# Designing a nanobody against desulfoferrodoxin

This site on desulfoferrodoxin from Eubacteriales poses a mixed chemical problem. Aromatic and aliphatic side chains on its strands and loops lie among histidines, polar groups and exposed backbone, so a binder has to cover greasy surface without stranding hydrogen-bonding partners. All structures and binding outcomes here come from prediction, and none is measured.

Target: MKEVKFYYCQDGDKLVYMLNEGTGKMSCCGEPMSLLHPGTIDTMEDKHIPQISREAGMVHVVIGKEKHPMTEERYIAFIAAVQGDRVQFVHLHPGDEPKASFHAEEGPVQVYGFCNLHGLWRTEA

Starting nanobody: QVQLVESGGGLVQAGGSLRLSCAASGRTDDITIMGWFRQAPGKERDIVAAIYVILGSTYYADSVKGRFTISRDNAKNTVYLQMNSLKPEDTAVYYCNAVYWDDEAEKHLNSWGQGTQVTVSS

Predicted structure:
């Protein structure tokens, strides 16, 4: 399974997906970018862990067991699905529903959600 | 391996202020969250405030919003809790917490300080 890495720079408010690791450190605003690791505080899981249902050829994702807010101040900025060599993104904005659907073959799919305040979250379906 | 040392607790009258400090040492580059929890006698340990180190965002329990402020000195790996307008209900042992990523376990782990007593008298 291809490991997907997201890096963040607070000063530049930049988040990047790394296609090739290469050598050296990636920097933004004069500082190395920070690697994001999925999951954080247990009390935040109910609104952040992706909820996944499957049907033939598709996975359907809603962010959180309790529906995550989608306000200007707090929202899910993207949902991603990773399977094999395929990486799919749905970019979301305040006011959108915190959900997305993806094409998927049989087998495990890693699904990520990113909250602008509470970081990166992941689950497998 | 993240070690945490709290300071700044004490006895204060209602309406007063205290500032708690927590210094982190060890593998501080792996810290993702620093925060404060508190535990009153006979009660569970509850979150008070946290700062998401990489994103810079903060979290506050409803009971302390507008009265408490969490901040961080990145150069010293120290987090502060400024507690204003203290109430007798804020009396508790306050614990510093760090959530850090452990590459070997491939998961987040928690470190806790020893706790510092805050007592707010009527």
């Amino acid at each position: 399974m291809k490991e997907v890495k997201f890096y963040y720079c607070q000063d530049g408010d930049k988040l990047v997906y790394m296609l090739n690791e290469g050598t050296g450190k990636m920097s933004c605003c004069g500082e190395p970018m920070s690697l994001l690791h999925p999951g954080t505080i247990d009390t935040m899981e109910d609104k952040h862990i992706p909820q996944i249902s499957r049907e033939a050829g598709m996975v359907h994702v809603v962010i959180g067991k309790e529906k995550h807010p989608m306000t200007e101040e707090r929202y899910i900025a993207f949902i991603a699905a990773v399977q094999g060599d395929r990486v799919q993104f749905v970019h979301l904005h305040p006011g959108d529903e915190p959900k997305a659907s993806f094409h998927a073959e049989e087998g495990p799919v890693q699904v990520y959600g990113f909250c602008n305040l509470h970081g990166l979250w992941r689950t497998e379906a | 391996q993240v070690q945490l040392v709290e300071s700044g607790g004490g006895l204060v009258q209602a309406g007063g202020s205290l500032r708690l400090s927590c210094a982190a040492s060890g593998r501080t580059d792996d810290i993702t969250i620093m925060g404060w929890f508190r535990q009153a006698p006979g009660k569970e340990r509850d979150i008070v405030a946290a700062i998401y180190v990489i994103l810079g965002s903060t979290y506050y329990a409803d009971s302390v919003k507008g009265r408490f402020t969490i901040s961080r000195d990145n150069a010293k790996n120290t987090v502060y809790l400024q507690m204003n307008s203290l109430k007798p209900e804020d009396t508790a042992v306050y614990y510093c917490n760090a959530v850090y990523w452990d590459d070997e376990a491939e998961k987040h782990l928690n470190s806790w300080g020893q706790g510092t007593q805050v007592t707010v008298s009527s």

Numbering runs sequentially along each chain, with no antibody scheme. Replacements are always in the binder, and the residues they touch belong to the target. Each round modifies the incumbent, the best design so far, and is compared with it.

## Round 1: Y52L+W101Q

Tyr52 in CDR2 rests against target His118, and Tryptophan's ring at CDR3 position 101 meets target His37. If Y52L+W101Q is applied, predicted binding falls sharply. No reliable pose emerges. Removing two rings that cover histidines may be the cause, but their effects cannot be separated.

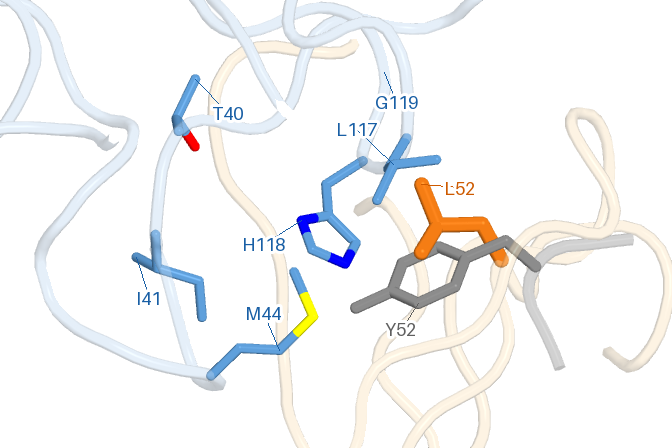
Y52L near target Met44 and His118, with the old side chain gray, the new one orange and target residues blue. In every panel, a dashed line is a polar contact in that particular model; a bond that most other predictions lack is treated as absent in the text.

## Round 2: I33V+S57F+H108E

Ile33 in CDR1 touches target Thr40 and Ile41. Ser57 in CDR2 contacts Leu117 and hydrogen-bonds to its backbone, while His108 in CDR3 meets His37 and Gly39 and bonds to the backbone of Pro38 and Gly39. With these replacements, the modelled complex is less stable. Its pose is uncertain, though phenylalanine's side chain cannot supply serine's hydrogen bond.

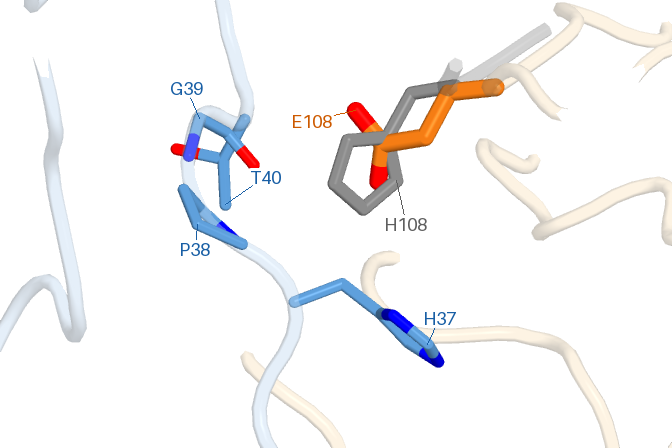
H108E, laid onto the earlier design's pose, near target His37, Pro38 and Gly39.

## Round 3: S57Y+Y59F

Ser57 bonds to the target's Leu117 backbone, and Tyr59 in CDR2 lies against Met44. Predicted binding with S57Y+Y59F worsens greatly. The binder cannot be placed confidently; a ring at 57 may crowd that close backbone approach.

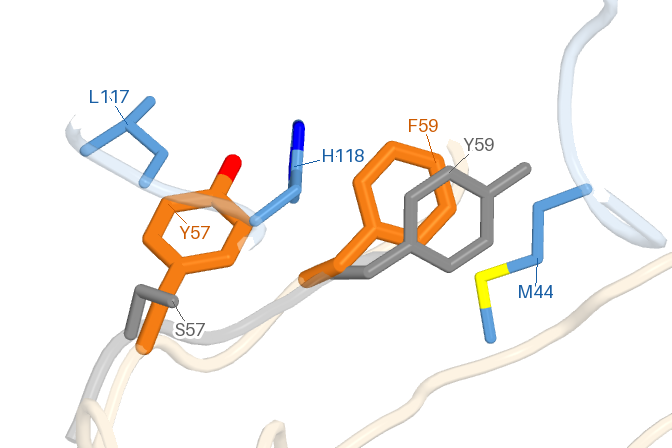
S57Y+Y59F near target Met44, Leu117 and His118.

## Round 4: Y52I+V53Q+I54G

In CDR2, Tyr52 covers target His118, Val53 grazes Gln10, and Ile54 touches Tyr8, Ser34 and Leu36. With this trio, the binder is expected to bind far worse. No dependable pose results, plausibly because positions 52 and 54 both surrender nonpolar surface.

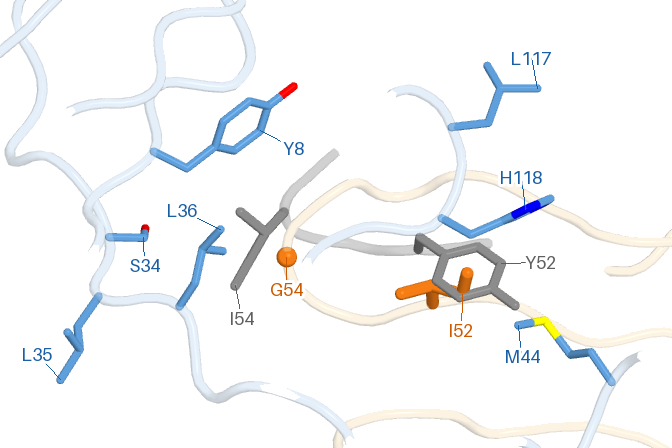
Y52I and I54G near target Tyr8, Leu36 and His118.

## Round 5: S57I+Y59V

Ser57 and Tyr59 hold target Leu117 and Met44, respectively. If both become branched aliphatic residues, computed binding drops steeply. The pose is unresolved. Isoleucine lacks serine's hydroxyl, and valine may be too short to reach the methionine.

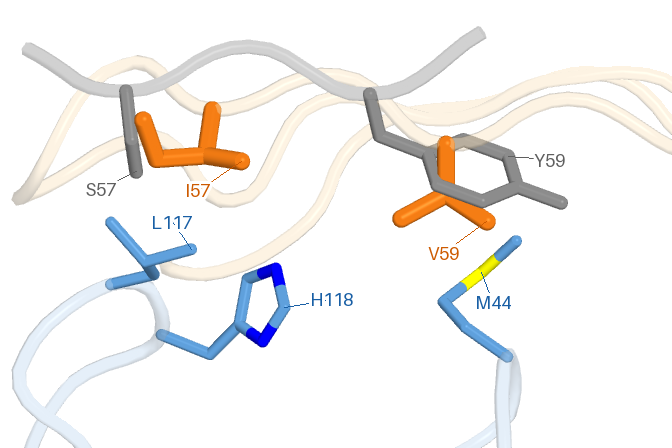
S57I+Y59V near target Met44 and Leu117.

## Round 6: I33L+Y52N+W101F

Ile33 meets target Thr40 and Ile41, Tyr52 meets His118, and Trp101 meets His37. Assuming the binder acquires all three replacements, the predicted complex is much less stable. There is no trustworthy pose to inspect, but shrinking positions 52 and 101 together echoes round 1.

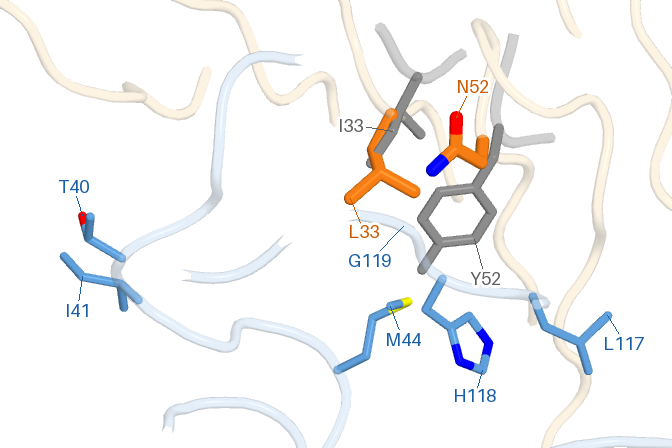
Y52N and I33L near target Thr40, Ile41 and His118.

## Round 7: Y52W+S57G

Tyr52 touches only target His118, and Ser57 contacts and hydrogen-bonds to Leu117. Predicted binding with Y52W+S57G improves, and this becomes the incumbent.

Trp52 spans Met44 and His118 and bonds to the His118 backbone, while Gly57 bonds to Leu117 backbone to backbone. Binder Thr58 gains a backbone hydrogen bond to His118, and binder Leu55 reaches Asn116. The indole offers both a broad face and an NH donor, and glycine probably lets the chains draw close. Neither replacement is tested alone.

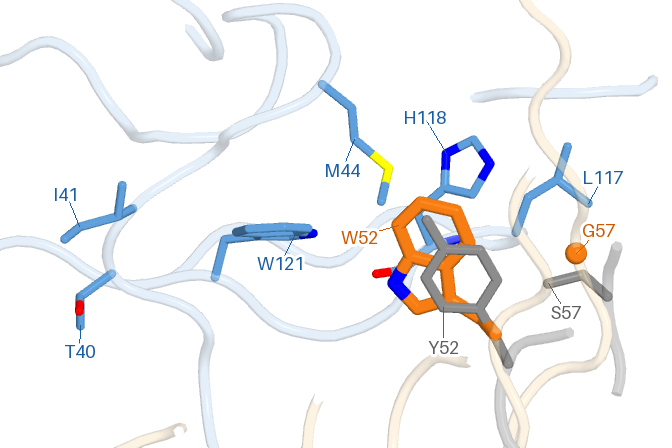
Y52W+S57G near target Met44, Leu117, His118 and Trp121.

## Round 8: G57L+Y59I

Gly57 pairs with the target's Leu117 backbone, and Tyr59 now lies against Glu45. As for G57L+Y59I, the binder ends up binding far worse in the model. It finds no convincing pose, consistent with leucine obstructing the backbone pairing, although the lost tyrosine could also matter.

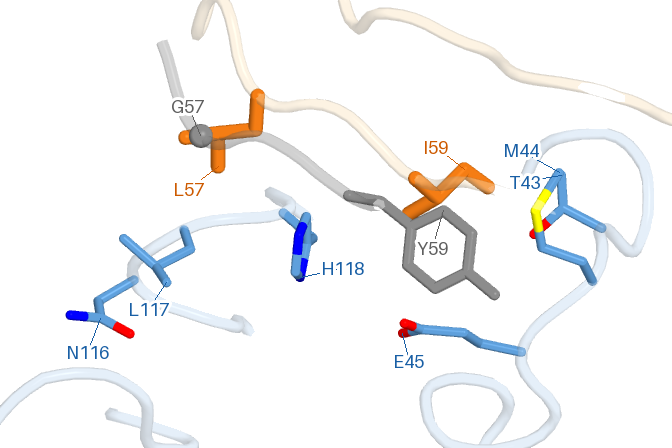
G57L+Y59I near target Met44, Glu45 and Leu117.

## Round 9: V53T+Y59F+H108S

Val53 brushes target Gln10, Tyr59 touches Glu45, and His108 touches His37. If these replacements are applied, predicted binding goes down substantially.

Thr53 has no lasting contact, Phe59 shifts to Met44, and Ser108 to Thr40. Binder Ile33 gains Ile41, while binder Ala50 loses Met44. Giving up the His37 and Glu45 contacts may contribute, but these modest shifts do not readily explain so large a loss.

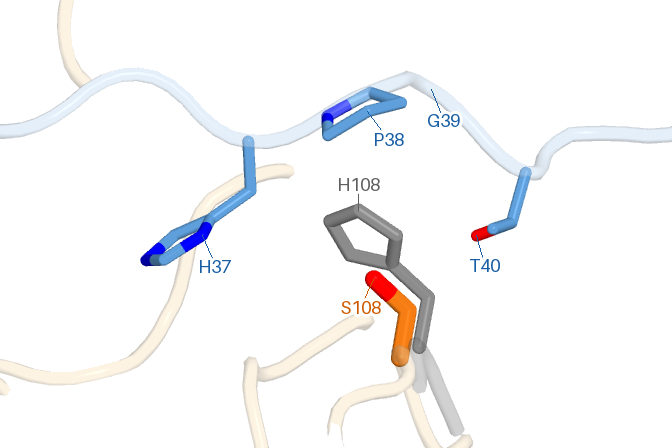
H108S near target His37 and Thr40.

## Round 10: W52L+I54H

Trp52 covers target Met44 and His118 and bonds to the latter's backbone; Ile54 touches Tyr8, Ser34 and Leu36. With W52L+I54H, the computed complex is less stable.

Leu52 keeps both neighbors but loses the hydrogen bond, His54 loses Tyr8, and binder Leu55 leaves Asn116. This suggests that nonpolar contact supplies only part of tryptophan's value.

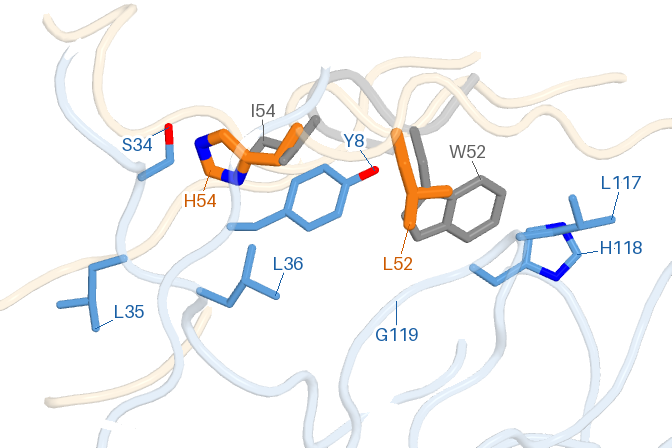
W52L+I54H near target Tyr8, Ser34, Leu36 and His118.

## Round 11: W52Y+G57T+T58I

Trp52 and Thr58 hydrogen-bond to target His118, Trp52 also covers Met44, and Gly57 bonds to Leu117. Predicted binding with these replacements worsens.

Tyr52 retains only its His118 packing, Ile58 has no stable contact, and binder Leu55 loses Asn116. Thr57 touches Leu117 and bonds to its backbone, much as serine did. Losing both hydrogen bonds to His118 is a likely cost.

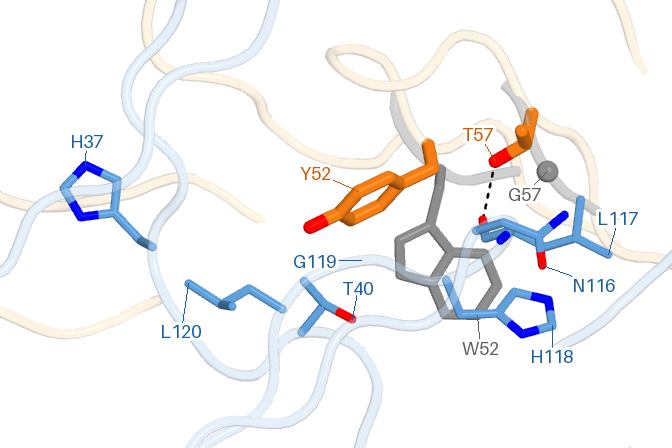
W52Y and G57T near target Leu117, His118 and Gly119.

## Round 12: I54W+L55Y+H108S

Ile54 touches target Tyr8, Ser34 and Leu36, and His108 touches His37. Leu55 in CDR2 sits among Tyr8, Phe114, Asn116, Leu117 and Gly119. With this set, the binder is predicted to bind far worse.

Trp54 keeps the same neighbors and Tyr55 trades Asn116 for His118, but Ser108 disengages. Binder Ala50 and Tyr59 lose Met44 and Glu45, respectively. Two larger rings may displace the loop, though H108S also features in the loss of round 9.

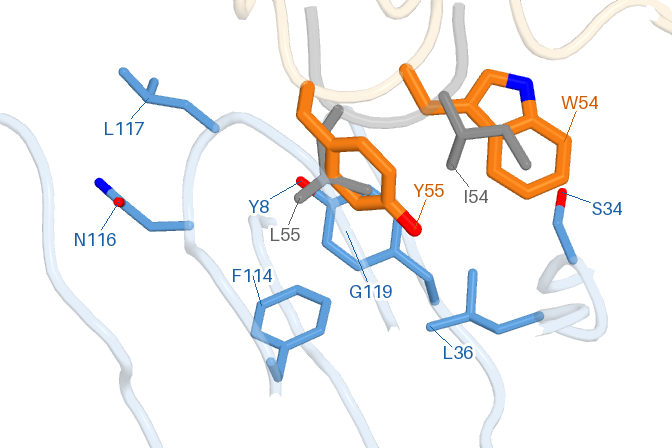
I54W and L55Y near target Tyr8, Leu36 and Phe114.

## Round 13: I33M+G57K

Ile33 only skims target Met44, and Gly57 pairs with the Leu117 backbone. If I33M+G57K is applied, expected binding falls heavily.

Met33 and binder Trp52 reach Ile41, and binder His108 bonds to the Pro38 backbone. However, Lys57 touches Leu117 without the hydrogen bond, binder Leu55 loses Phe114 and Asn116, and binder Ala50 loses Met44. Lysine probably pushes CDR2 out of position.

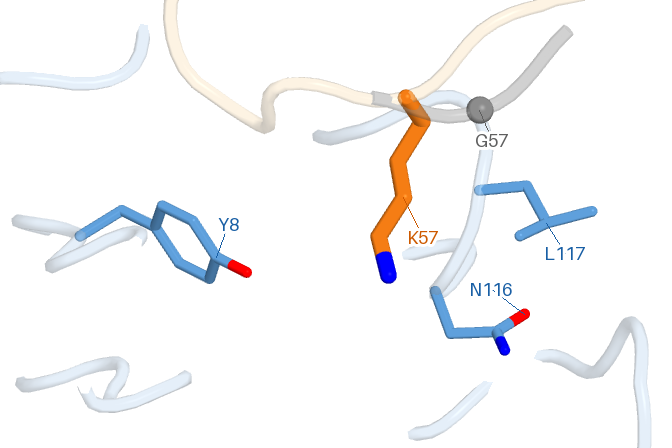
G57K near target Tyr8, Asn116 and Leu117.

## Round 14: T32E+I54K+L55F

Thr32 in CDR1 makes no consistent contact. Ile54 touches target Tyr8, Ser34 and Leu36, while Leu55 meets Tyr8, Phe114, Asn116, Leu117 and Gly119. Assuming the binder acquires these replacements, the predicted complex is more stable, making this the incumbent.

Glu32 just reaches His37, and Lys54 keeps only Ser34. Phe55 gives up Asn116 but adds Leu36, taking over some of Ile54's coverage. A phenyl ring plausibly suits this aromatic and aliphatic patch, though credit stays with the trio.

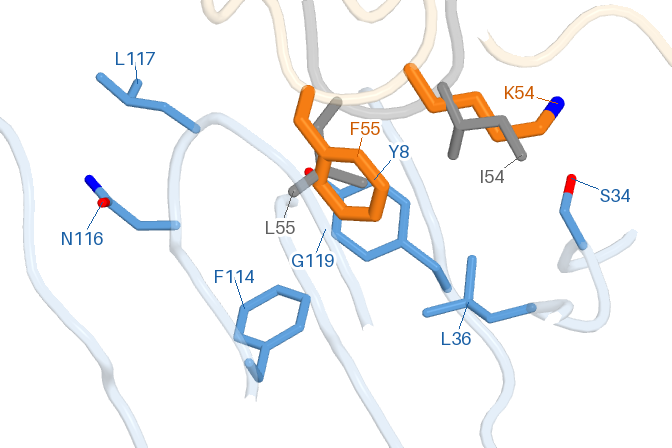
I54K and L55F near target Tyr8, Ser34, Leu36 and Phe114.

## Round 15: I33L+K54R+F55I

Ile33 grazes target Met44, Lys54 touches Ser34, and Phe55 spans Tyr8, Leu36, Phe114, Leu117 and Gly119. Modelled binding with these replacements worsens.

Leu33 reaches Thr40 and Ile41, Arg54 keeps Ser34, and binder Glu32 and Trp101 gain hydrogen bonds to His37. Yet Ile55 retains only Tyr8 and Leu36, and binder Gly57 loses its Leu117 bond. The gains elsewhere apparently cannot offset a looser CDR2.

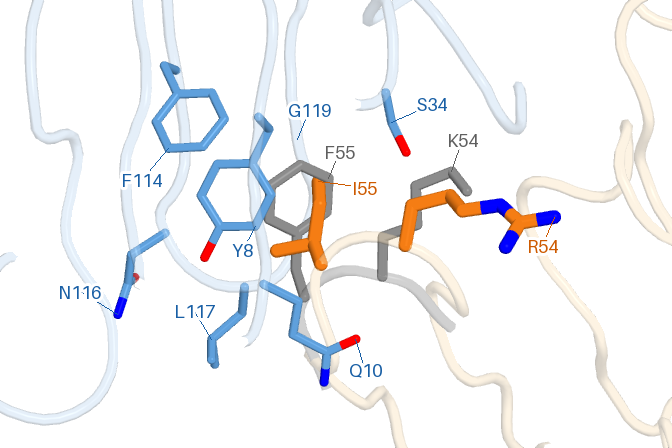
K54R and F55I near target Tyr8, Ser34, Phe114 and Leu117.

## Round 16: G57L+Y59W

Gly57 bonds to the target's Leu117 backbone, and Tyr59 rests against Met44 and Glu45. As for G57L+Y59W, the binder ends up with far weaker predicted binding. No credible pose emerges, as in round 8, pointing to the shared leucine without clearing either replacement at 59.

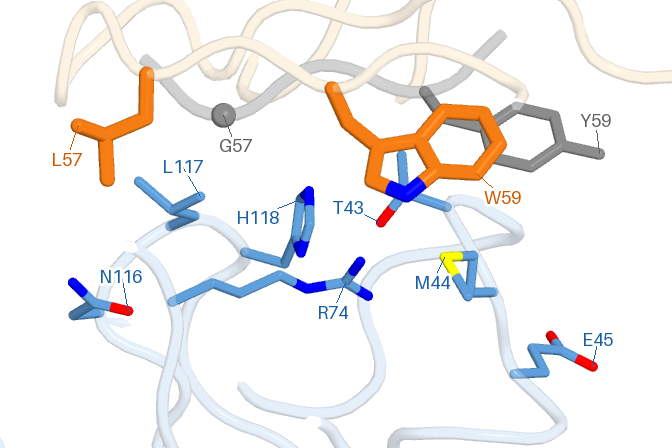
G57L+Y59W near target Met44, Glu45 and Leu117.

## What this target wants

The best design comes from round 14 and carries T32E+Y52W+I54K+L55F+S57G. Its interface is confidently modelled, and its predicted binding is far better than the starting nanobody's.

Final nanobody: QVQLVESGGGLVQAGGSLRLSCAASGRTDDIEIMGWFRQAPGKERDIVAAIWVKFGGTYYADSVKGRFTISRDNAKNTVYLQMNSLKPEDTAVYYCNAVYWDDEAEKHLNSWGQGTQVTVSS

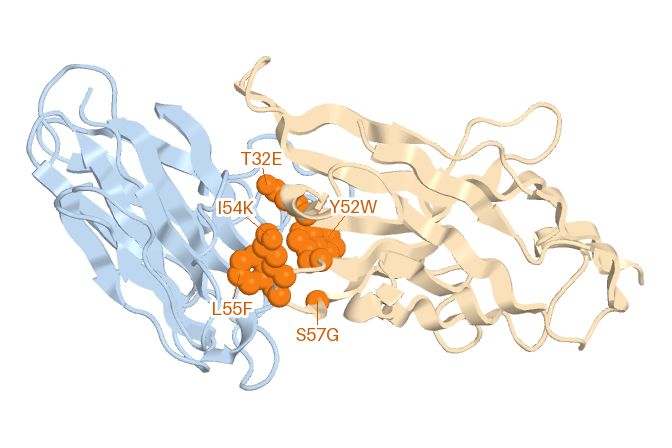
The final complex, with the target pale blue, the binder pale orange and side chains that differ from the start as orange spheres.

The predictions favor an interface carried by CDR2. They prefer tryptophan at binder position 52, covering target Met44, His118 and Trp121 while bonding to the His118 backbone, and phenylalanine at 55, against Tyr8, Leu36, Phe114, Leu117 and Gly119. Glycine at 57 and threonine at 58 support backbone hydrogen bonds to Leu117 and His118. Position 54 accepts lysine alongside Phe55.

Around this core, the models favor keeping binder Ala50 against target Met44, Tyr59 against Met44 and Glu45, and Trp101 and His108 against His37. They disfavor bulk at 57, smaller residues at 52, and new peripheral contacts that come at the expense of CDR2's backbone pairing. Every round combines replacements, so each single-position preference remains an inference.